# Reading a Predicted Interface on a Bacterial Toxin 50 Domain

The target is the Bacterial toxin 50 domain-containing protein, from Bacteria.

Target sequence: MDRKGGETVVGHALQKHAGRNPDIWGKVKGGPDQINQMALKHLQEILDAPGEFHRVKNPRGIEFLEKKLSDGRGVRLNLDGTFKGFIDQ

Starting binder, a minibinder: SREEAEEVKRELSRLVDEAVRVKKTDPKRFSSLMEEMARIVAERLKGKPREEREDVLQLLKSLKKKPSREVDPADIEIWVFFVARLLAQ

Predicted complex (target, then binder):
């Protein structure tokens, strides 16, 4: 129980955000494989939804790409196109 | 074209699903699937501007440099999204 072997970065991100905002992300259940699959489904839905990525900058000047949906789900990417995290609200 | 993007998404989706399934247990198979995806995309992008092709191929190159256990499935899905978007133009 102390270790969640096989949980991916994207799976961990979903678990954290769903824990805080289950109304947005739904309840997360199952083992690492199920969590990882749920996270990829959310990602695919956000990517495929209408809307565009926007370039944003943090206080240190590091830039990211963000896409937010009207249902409260969103994603942040590093500029190289890799996954950074989910965002909500 | 949209038809090209949909064809490539179907073709790659099969390979991505298998790559995700084996990434922790069969690194040789994972690597072979990544190479096959690279060949498909290189062929499908032959008619696109060089700069745009290089962007998506560079992202794939960076994913291929990692051990398969360290590749997050989200990064593969994001890569497919950008390939499809380029083809849909």
């Amino acid at each position: 129980m102390d270790r969640k072997g096989g949980e991916t970065v994207v799976g961990h991100a979903l678990q954290k955000h769903a824990g805080r905002n289950p109304d947005i992300w739904g309840k997360v259940k199952g083992g690492p494989d199920q969590i990882n699959q749920m996270a990829l489904k959310h990602l695919q839905e956000i990517l495929d939804a209408p809307g565009e990525f926007h370039r944003v900058k943090n206080p240190r000047g590091i830039e990211f790409l963000e896409k937010k949906l009207s249902d409260g789900r969103g994603v942040r990417l590093n500029l190289d196109g890799t996954f950074k995290g989910f965002i909500d609200q | 074209s949209r038809e090209e993007a949909e064809e490539v998404k179907r073709e790659l989706s099969r390979l991505v699903d298998e790559a995700v399934r084996v990434k922790k247990t069969d690194p040789k198979r994972f690597s072979s699937l990544m190479e096959e995806m690279a060949r498909i995309v290189a062929e499908r992008l032959k008619g696109k501007p060089r700069e745009e092709r290089e962007d998506v191929l560079q992202l794939l190159k960076s994913l291929k440099k990692k051990p398969s256990r360290e590749v997050d499935p989200a990064d593969i899905e994001i890569w497919v999204f950008f390939v499809a978007r380029l083809l849909a133009q």

Every structure here is computed, and every effect on binding is a computational call, based on how a structure prediction model rates the interface; nothing is measured.

## The loop at 72 and the start of helix 4

What happens if the binder's D72→S, in the loop before helix 4, is combined with I78→V, within that helix? The variant ranks lower than the parent sequence, which at this point is the starting design. D72 hydrogen-bonds to the target's backbone at V9 and V10, and S72 keeps no steady contact. I78 lies against the target's L43, L77 and F83, while the smaller V78 reaches only L77. A likely reason is the loss of both polar and greasy contact, though the pair can't be separated. The parent sequence carries on unchanged.

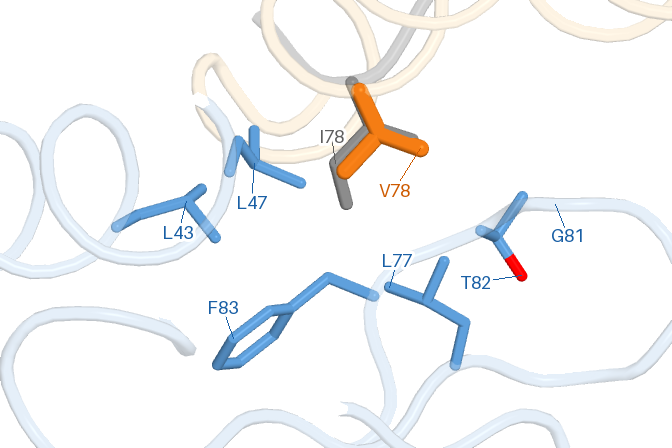
Close-up of I78V with the target's L43, L77 and F83 among the residues drawn; the old side chain is gray, the new one orange and the target's residues blue. Throughout, dashed lines are the polar contacts of just the one model drawn; the discussion ignores those that don't recur across predictions.

Further along helix 4, two phenylalanines sit side by side. How does the binder fare with F81→E and F82→Y together? It falls far behind in the prediction. In the parent sequence, F81 nestles against the target's L47 and F53, and F82 against L77. For the variant, the model doesn't settle on a trustworthy placement, so its new contacts can't be read. One plausible inference is that a charged glutamate is poorly suited to the greasy surroundings of L47 and F53. The parent sequence stays.

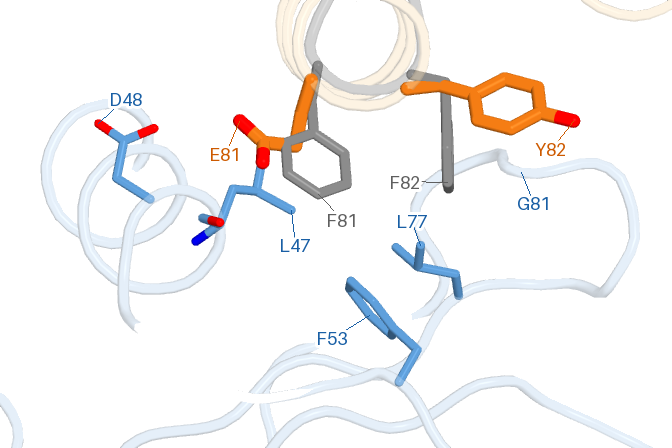
Close-up of F81E and F82Y, with the target's L47, F53 and L77 among the residues drawn.

Now consider the first turn of helix 4. Would larger aromatic side chains help there, with P73→Y and D75→W? This variant also ranks far lower. P73 touches the target's T8 and L40, but Y73 keeps only L40. D75 touches T82 and hydrogen-bonds to the backbone of F83; W75 still touches T82 but loses the hydrogen bond, as expected when an acid gives way to a mostly nonpolar ring. Nearby, D72 loses its bond to V9 and A74 its contact with F83. Both mutations are dropped, with their shares of the blame unknown.

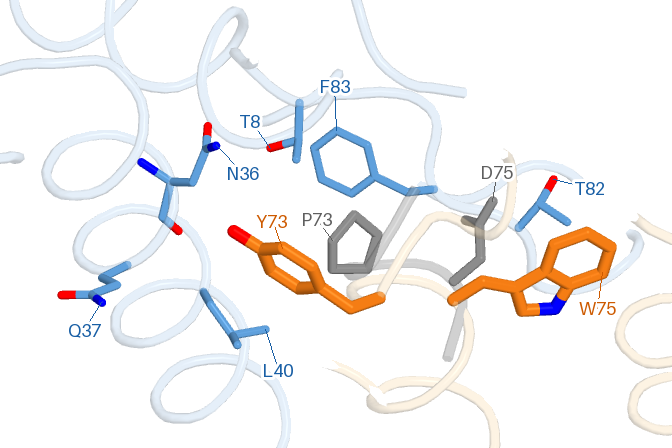
Close-up of P73Y and D75W, with the target's T8, L40, T82 and F83 among the residues drawn.

## Where the loop meets helix 4

What if D72 keeps its charge but gains length, as D72→E, alongside Q58→E in helix 3? The variant comes out far ahead in the prediction. Position 58 has no steady target contact before or after. E72 keeps the hydrogen bonds to the backbone of the target's V9 and V10, and now also lies against both residues. The extra carbon of glutamate probably allows this added contact, even though its negative charge sits near the target's D2, which is also negative. Position 72 is the likelier source of the gain, but no variant tests it alone. Both mutations are carried forward into a new parent sequence.

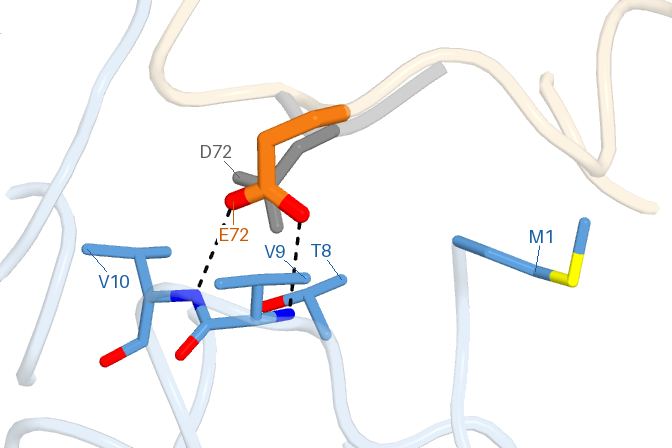
Close-up of D72E, with the target's M1, T8, V9 and V10 drawn.

Either side of E72, can the binder take V71→Y in the loop and P73→M at the start of helix 4? It ranks far lower. Position 71 only grazes the target's D2, whichever residue is there. M73 keeps contact with L40 but loses T8, just as Y73 did. E72 also loses its hydrogen bond at V10. There are gains elsewhere, including a salt bridge from the binder's R85 to the target's E52, yet they don't rescue the prediction. Proline is more rigid than either replacement, which may help hold this junction in place. The parent sequence is kept.

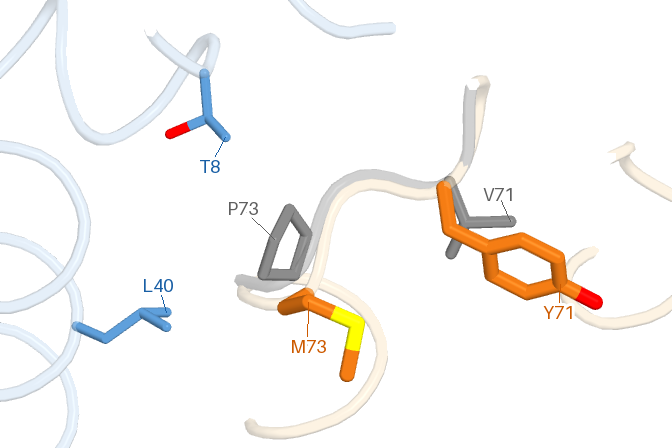
Close-up of P73M and V71Y, with the target's T8 and L40 drawn.

## The face of helix 4

Does the binder need the glutamate at 77? Try E77→A, with F82→Y on the same helix. The variant ranks level with the parent sequence. E77 hydrogen-bonds to the target's Q44 and rests against it, whereas the small A77 only skims L40, L43, Q44 and L47. Y82 shifts its contact from L77 to G81, and I78 gains T82. The inference is that the E77–Q44 hydrogen bond contributes little, unless a gain at 82 hides its loss. Neither mutation is adopted.

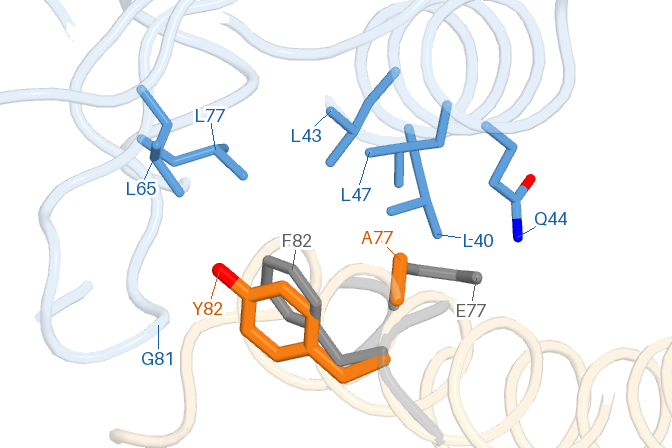
Close-up of E77A and F82Y, with the target's L40, Q44, L77 and G81 among the residues drawn.

And if F81 gains a hydroxyl, as F81→Y, while R69→K changes the loop? The prediction barely moves. Y81 keeps both of F81's partners, the target's L47 and F53. Position 69 merely brushes D2 with either side chain, and both carry a positive charge. Tyrosine keeps the aromatic ring, which may be why it is tolerated here. The parent sequence remains the reference.

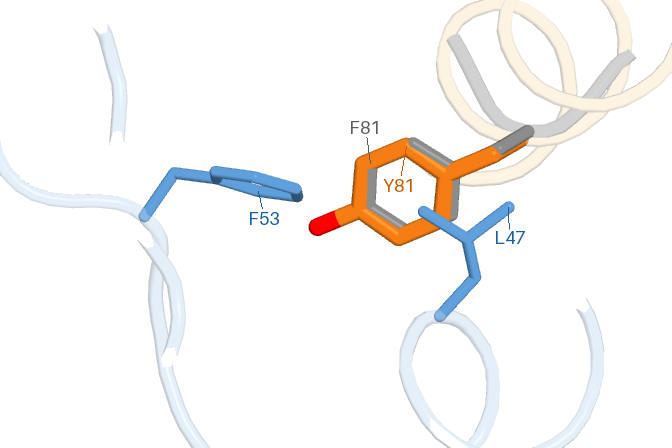
Close-up of F81Y, with the target's L47 and F53 drawn.

I78 has been trimmed once already. What if it grows instead, as I78→W, with K24→R in the loop after helix 1? This variant ranks far lower. In the parent sequence, I78 touches the target's L77 and F83, and K24 forms a salt bridge with D33. The model finds no reliable placement for the variant, so what replaces those contacts is unknown. Tryptophan is much bulkier than isoleucine, and crowding is a reasonable guess. Nothing is carried forward.

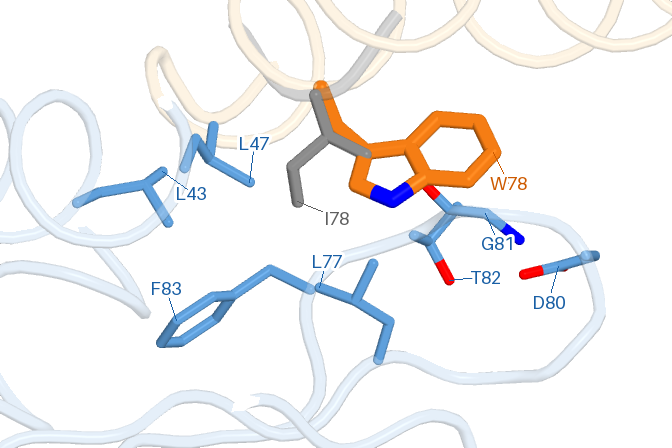
Close-up of I78W, with the variant laid onto the parent sequence's pose and the target's L77 and F83 among the residues drawn.

What about putting charge on helix 4 with A74→E and E77→K? The two designs rank about equally. E74 keeps A74's contacts with the target's V10 and F83 and adds a hydrogen bond to the backbone of V10. K77 gives up Q44 and lies along L40. Elsewhere, K23 and K24 lose their salt bridges with D2 and D33, while E72 gains one with R3. Gains and losses may roughly cancel, but the contacts don't settle it. The parent sequence stays in place.

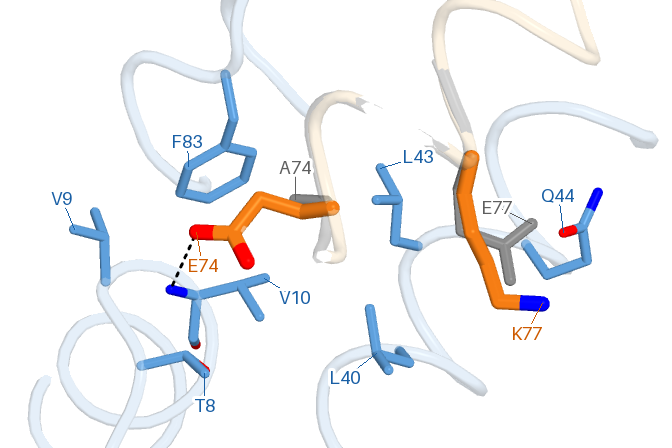
Close-up of A74E and E77K, with the target's V10, L40, Q44 and F83 among the residues drawn.

## The loop at 70 and 72

Can two tyrosines replace the loop's acids, as E70→Y and E72→Y? The variant falls far behind. E70 rests against the target's M1, while Y70 scarcely meets D80. Y72 touches M1 and D2 but loses E72's hydrogen bonds to the backbone of V9 and V10, along with the contact there. New contacts from R69, I78 and F82 don't make up for it. Losing the carboxylate at 72 is a likely part of the cause, though 70 changes too. Both mutations are set aside.

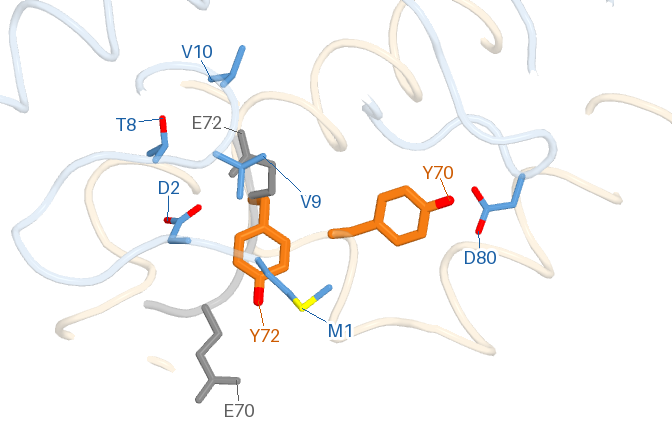
Close-up of E72Y and E70Y, with the target's M1, D2, V9, V10 and D80 among the residues drawn.

If the side chain at 72 is removed altogether, with E72→G, and D75→S is made beside it, what follows? Another large drop in rank. G72 has only a faint contact with the target's M1, and everything E72 did at V9 and V10 is gone. S75, by contrast, keeps both the contact with T82 and the hydrogen bond to the backbone of F83. That points toward position 72 as the main loss, but the pairing leaves room for doubt. The parent sequence holds.

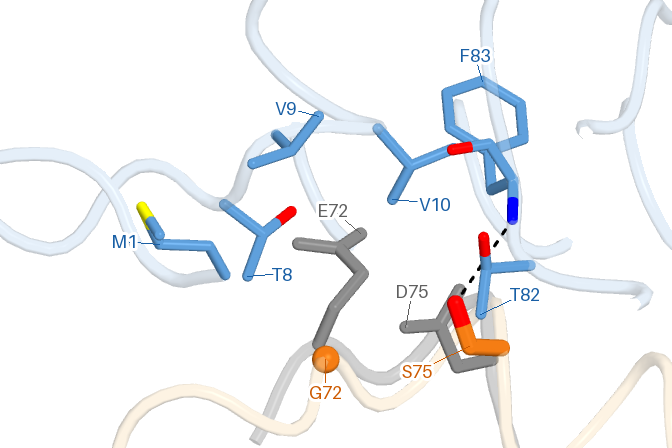
Close-up of E72G and D75S, with the target's V9, V10, T82 and F83 among the residues drawn.

## Helix 1 and helix 4

Position 77 has now held an acid, a small residue and a base. How does a greasy one do, as E77→L, with E3→R near the start of helix 1? The variant ranks higher. Position 3 has no steady target contact before or after. L77 trades E77's hydrogen bond with the target's Q44 for contact with L40, L43 and Q44, and I78 regains L43. Leucine is both nonpolar and large enough to cover this surface, a likely advantage over the earlier alanine and lysine. No variant isolates it from E3R, so both mutations enter the new parent sequence.

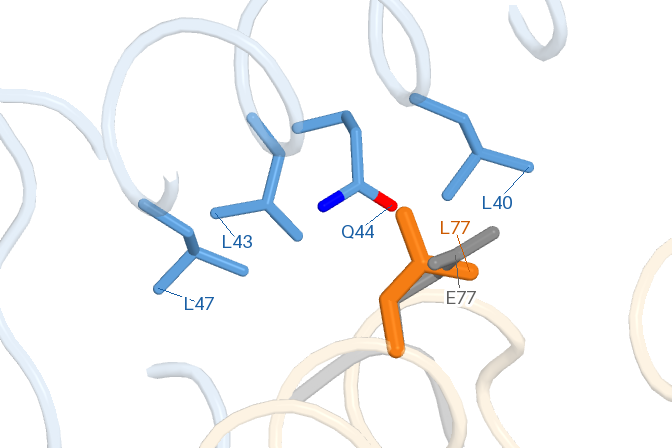
Close-up of E77L, with the target's L40, L43, Q44 and L47 drawn.

What if K24's charge is reversed, as K24→D, and F81→Y is tried in this new setting? The ranking is essentially unchanged. D24 loses the salt bridge with the target's D33, as expected when acid faces acid. K23's salt bridge with D2, L59's contact with G81 and E70's contact with M1 go too. Y81 again keeps L47 and F53. So these outer contacts seem to count for little in the prediction. The parent sequence is retained.

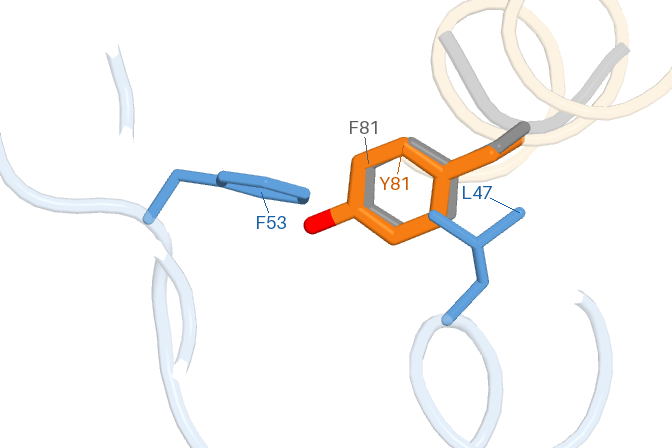
Close-up of F81Y, with the target's L47 and F53 drawn.

Would K24→D look different beside V20→I, in helix 1? No: the variant and the parent sequence rank about the same. The salt bridges from positions 23 and 24 disappear again. I20, slightly larger than V20, turns a glancing touch on the target's L40 into a steady one. That could offset a small loss, but K24D also ranked level without it. Neither mutation is kept.

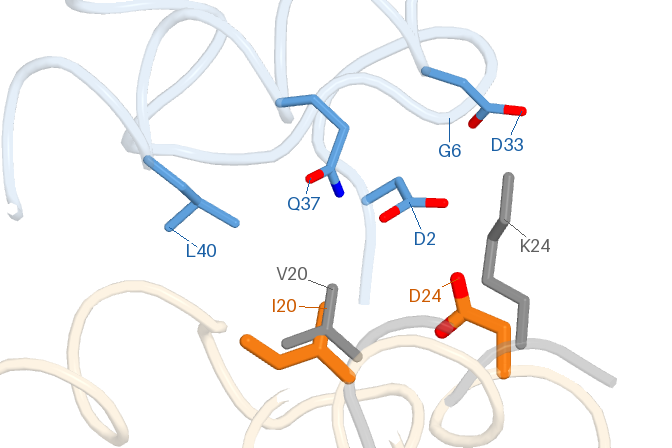
Close-up of K24D and V20I, with the target's D2, D33 and L40 among the residues drawn.

## Helix 4 and the end of helix 1

How does the binder respond to L77→P in helix 4, with E70→S in the loop? It ranks far lower, and the whole pose shifts. L77's contacts with the target's L40, L43 and Q44 give way to one with G81, and S70 no longer holds M1. The salt bridges from K9, K23 and K24 are lost as well. Proline tends to disrupt a helix when placed inside it, a probable reason for the shift, though E70S may contribute. The parent sequence stands.

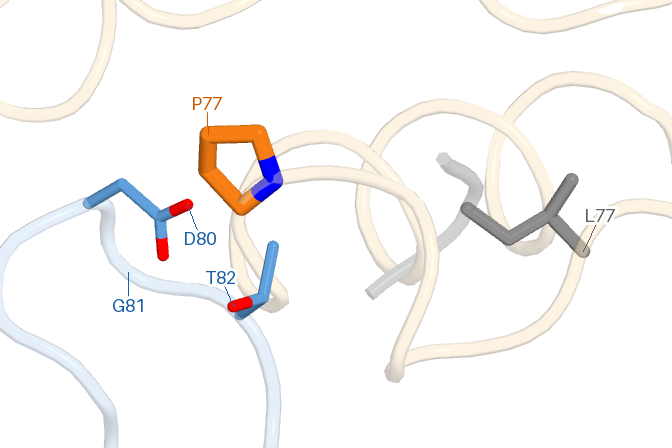
Close-up of L77P, with the old binder laid onto the new pose and the target's D80, G81 and T82 drawn.

If leucine suits 77, does it also suit 75? The variant carries D75→L with K24→H. It comes out far behind. L75 still touches the target's T82 but can't make D75's hydrogen bond to the backbone of F83, since its side chain is nonpolar. H24 loses the salt bridge with D33, and the contacts of K23, L59 and E70 vanish too. Those same outer contacts were lost with K24D and F81Y at no cost, so D75L is the stronger suspect. Neither change is taken up.

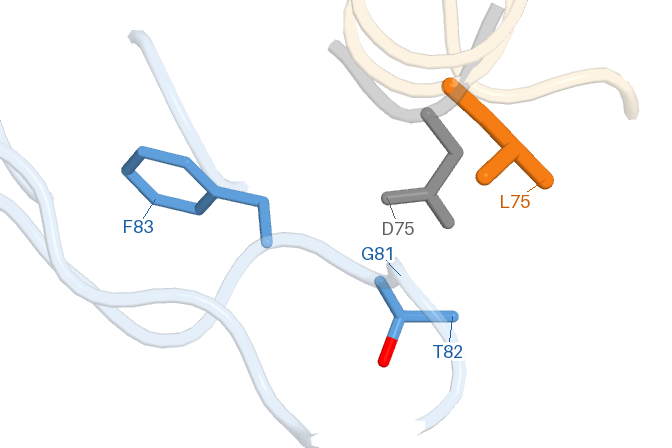
Close-up of D75L, with the target's G81, T82 and F83 drawn.

Finally, the two lysines at the end of helix 1: what do K23→W and K24→R do together? The variant ranks lower, plainly but not drastically. W23 swaps the salt bridge with the target's D2 for contact with G6 and T8, and R24 leaves D33 for G6. Other variants lost both salt bridges and stayed level, so that loss alone doesn't explain the drop. The bulk of tryptophan may matter, but the contacts don't show how. The parent sequence is unchanged.

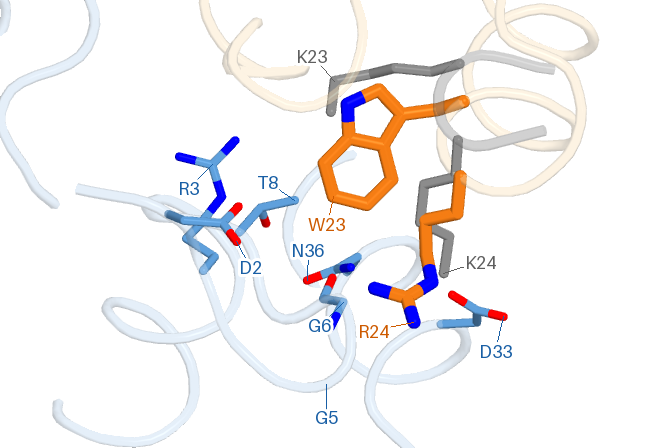
Close-up of K24R and K23W, with the target's D2, G6, T8 and D33 among the residues drawn.

The overall best is therefore the starting design plus Q58E, D72E, E3R and E77L. It ranks far higher than the start.

Final design: SRREAEEVKRELSRLVDEAVRVKKTDPKRFSSLMEEMARIVAERLKGKPREEREDVLELLKSLKKKPSREVEPADILIWVFFVARLLAQ

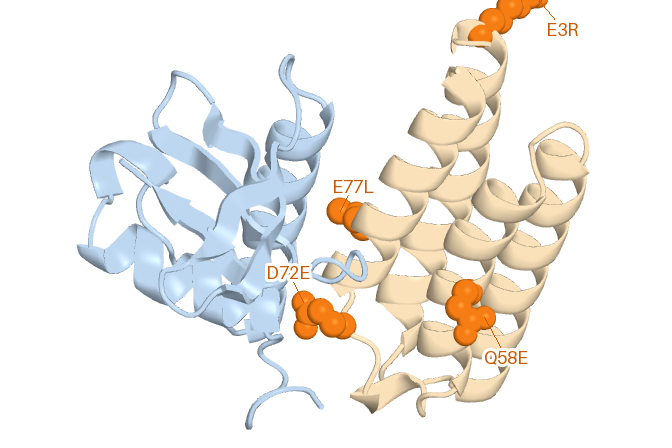
The whole final complex, with the target pale blue, the binder pale orange and the side chains that differ from the start shown as orange spheres.

## What this target wants from a binder

The predictions favor an acid at position 72, where the side chain can hydrogen-bond to the backbone of the target's V9 and V10. Glutamate looks better than aspartate, while serine, tyrosine and glycine all accompany losses. Next to it, P73 is worth keeping: tyrosine and methionine both lose T8 and rank far lower. D75 also looks worth keeping. Tryptophan and leucine lose the hydrogen bond at F83, though serine kept it in a variant that still fell, so that position is less settled.

Along helix 4, the target's L40, L43, L47, F53 and L77 call for nonpolar side chains. Leucine is the favored choice at 77; glutamate, alanine and lysine serve about equally well, and proline should be avoided. Isoleucine suits 78 better than the smaller valine or the bulkier tryptophan. Position 81 accepts phenylalanine or tyrosine, but a charge there is a risk. Position 82 tolerates tyrosine in at least one pairing, and 74 tolerates glutamate.

The salt bridges from K23 and K24 look dispensable, but tryptophan at 23 with arginine at 24 is not favored. E70 is best left alone for now, since both of its replacements came with large losses alongside other mutations. Most of these lessons rest on paired mutations, so single changes at 72, 75 and 77 would be the most useful next test.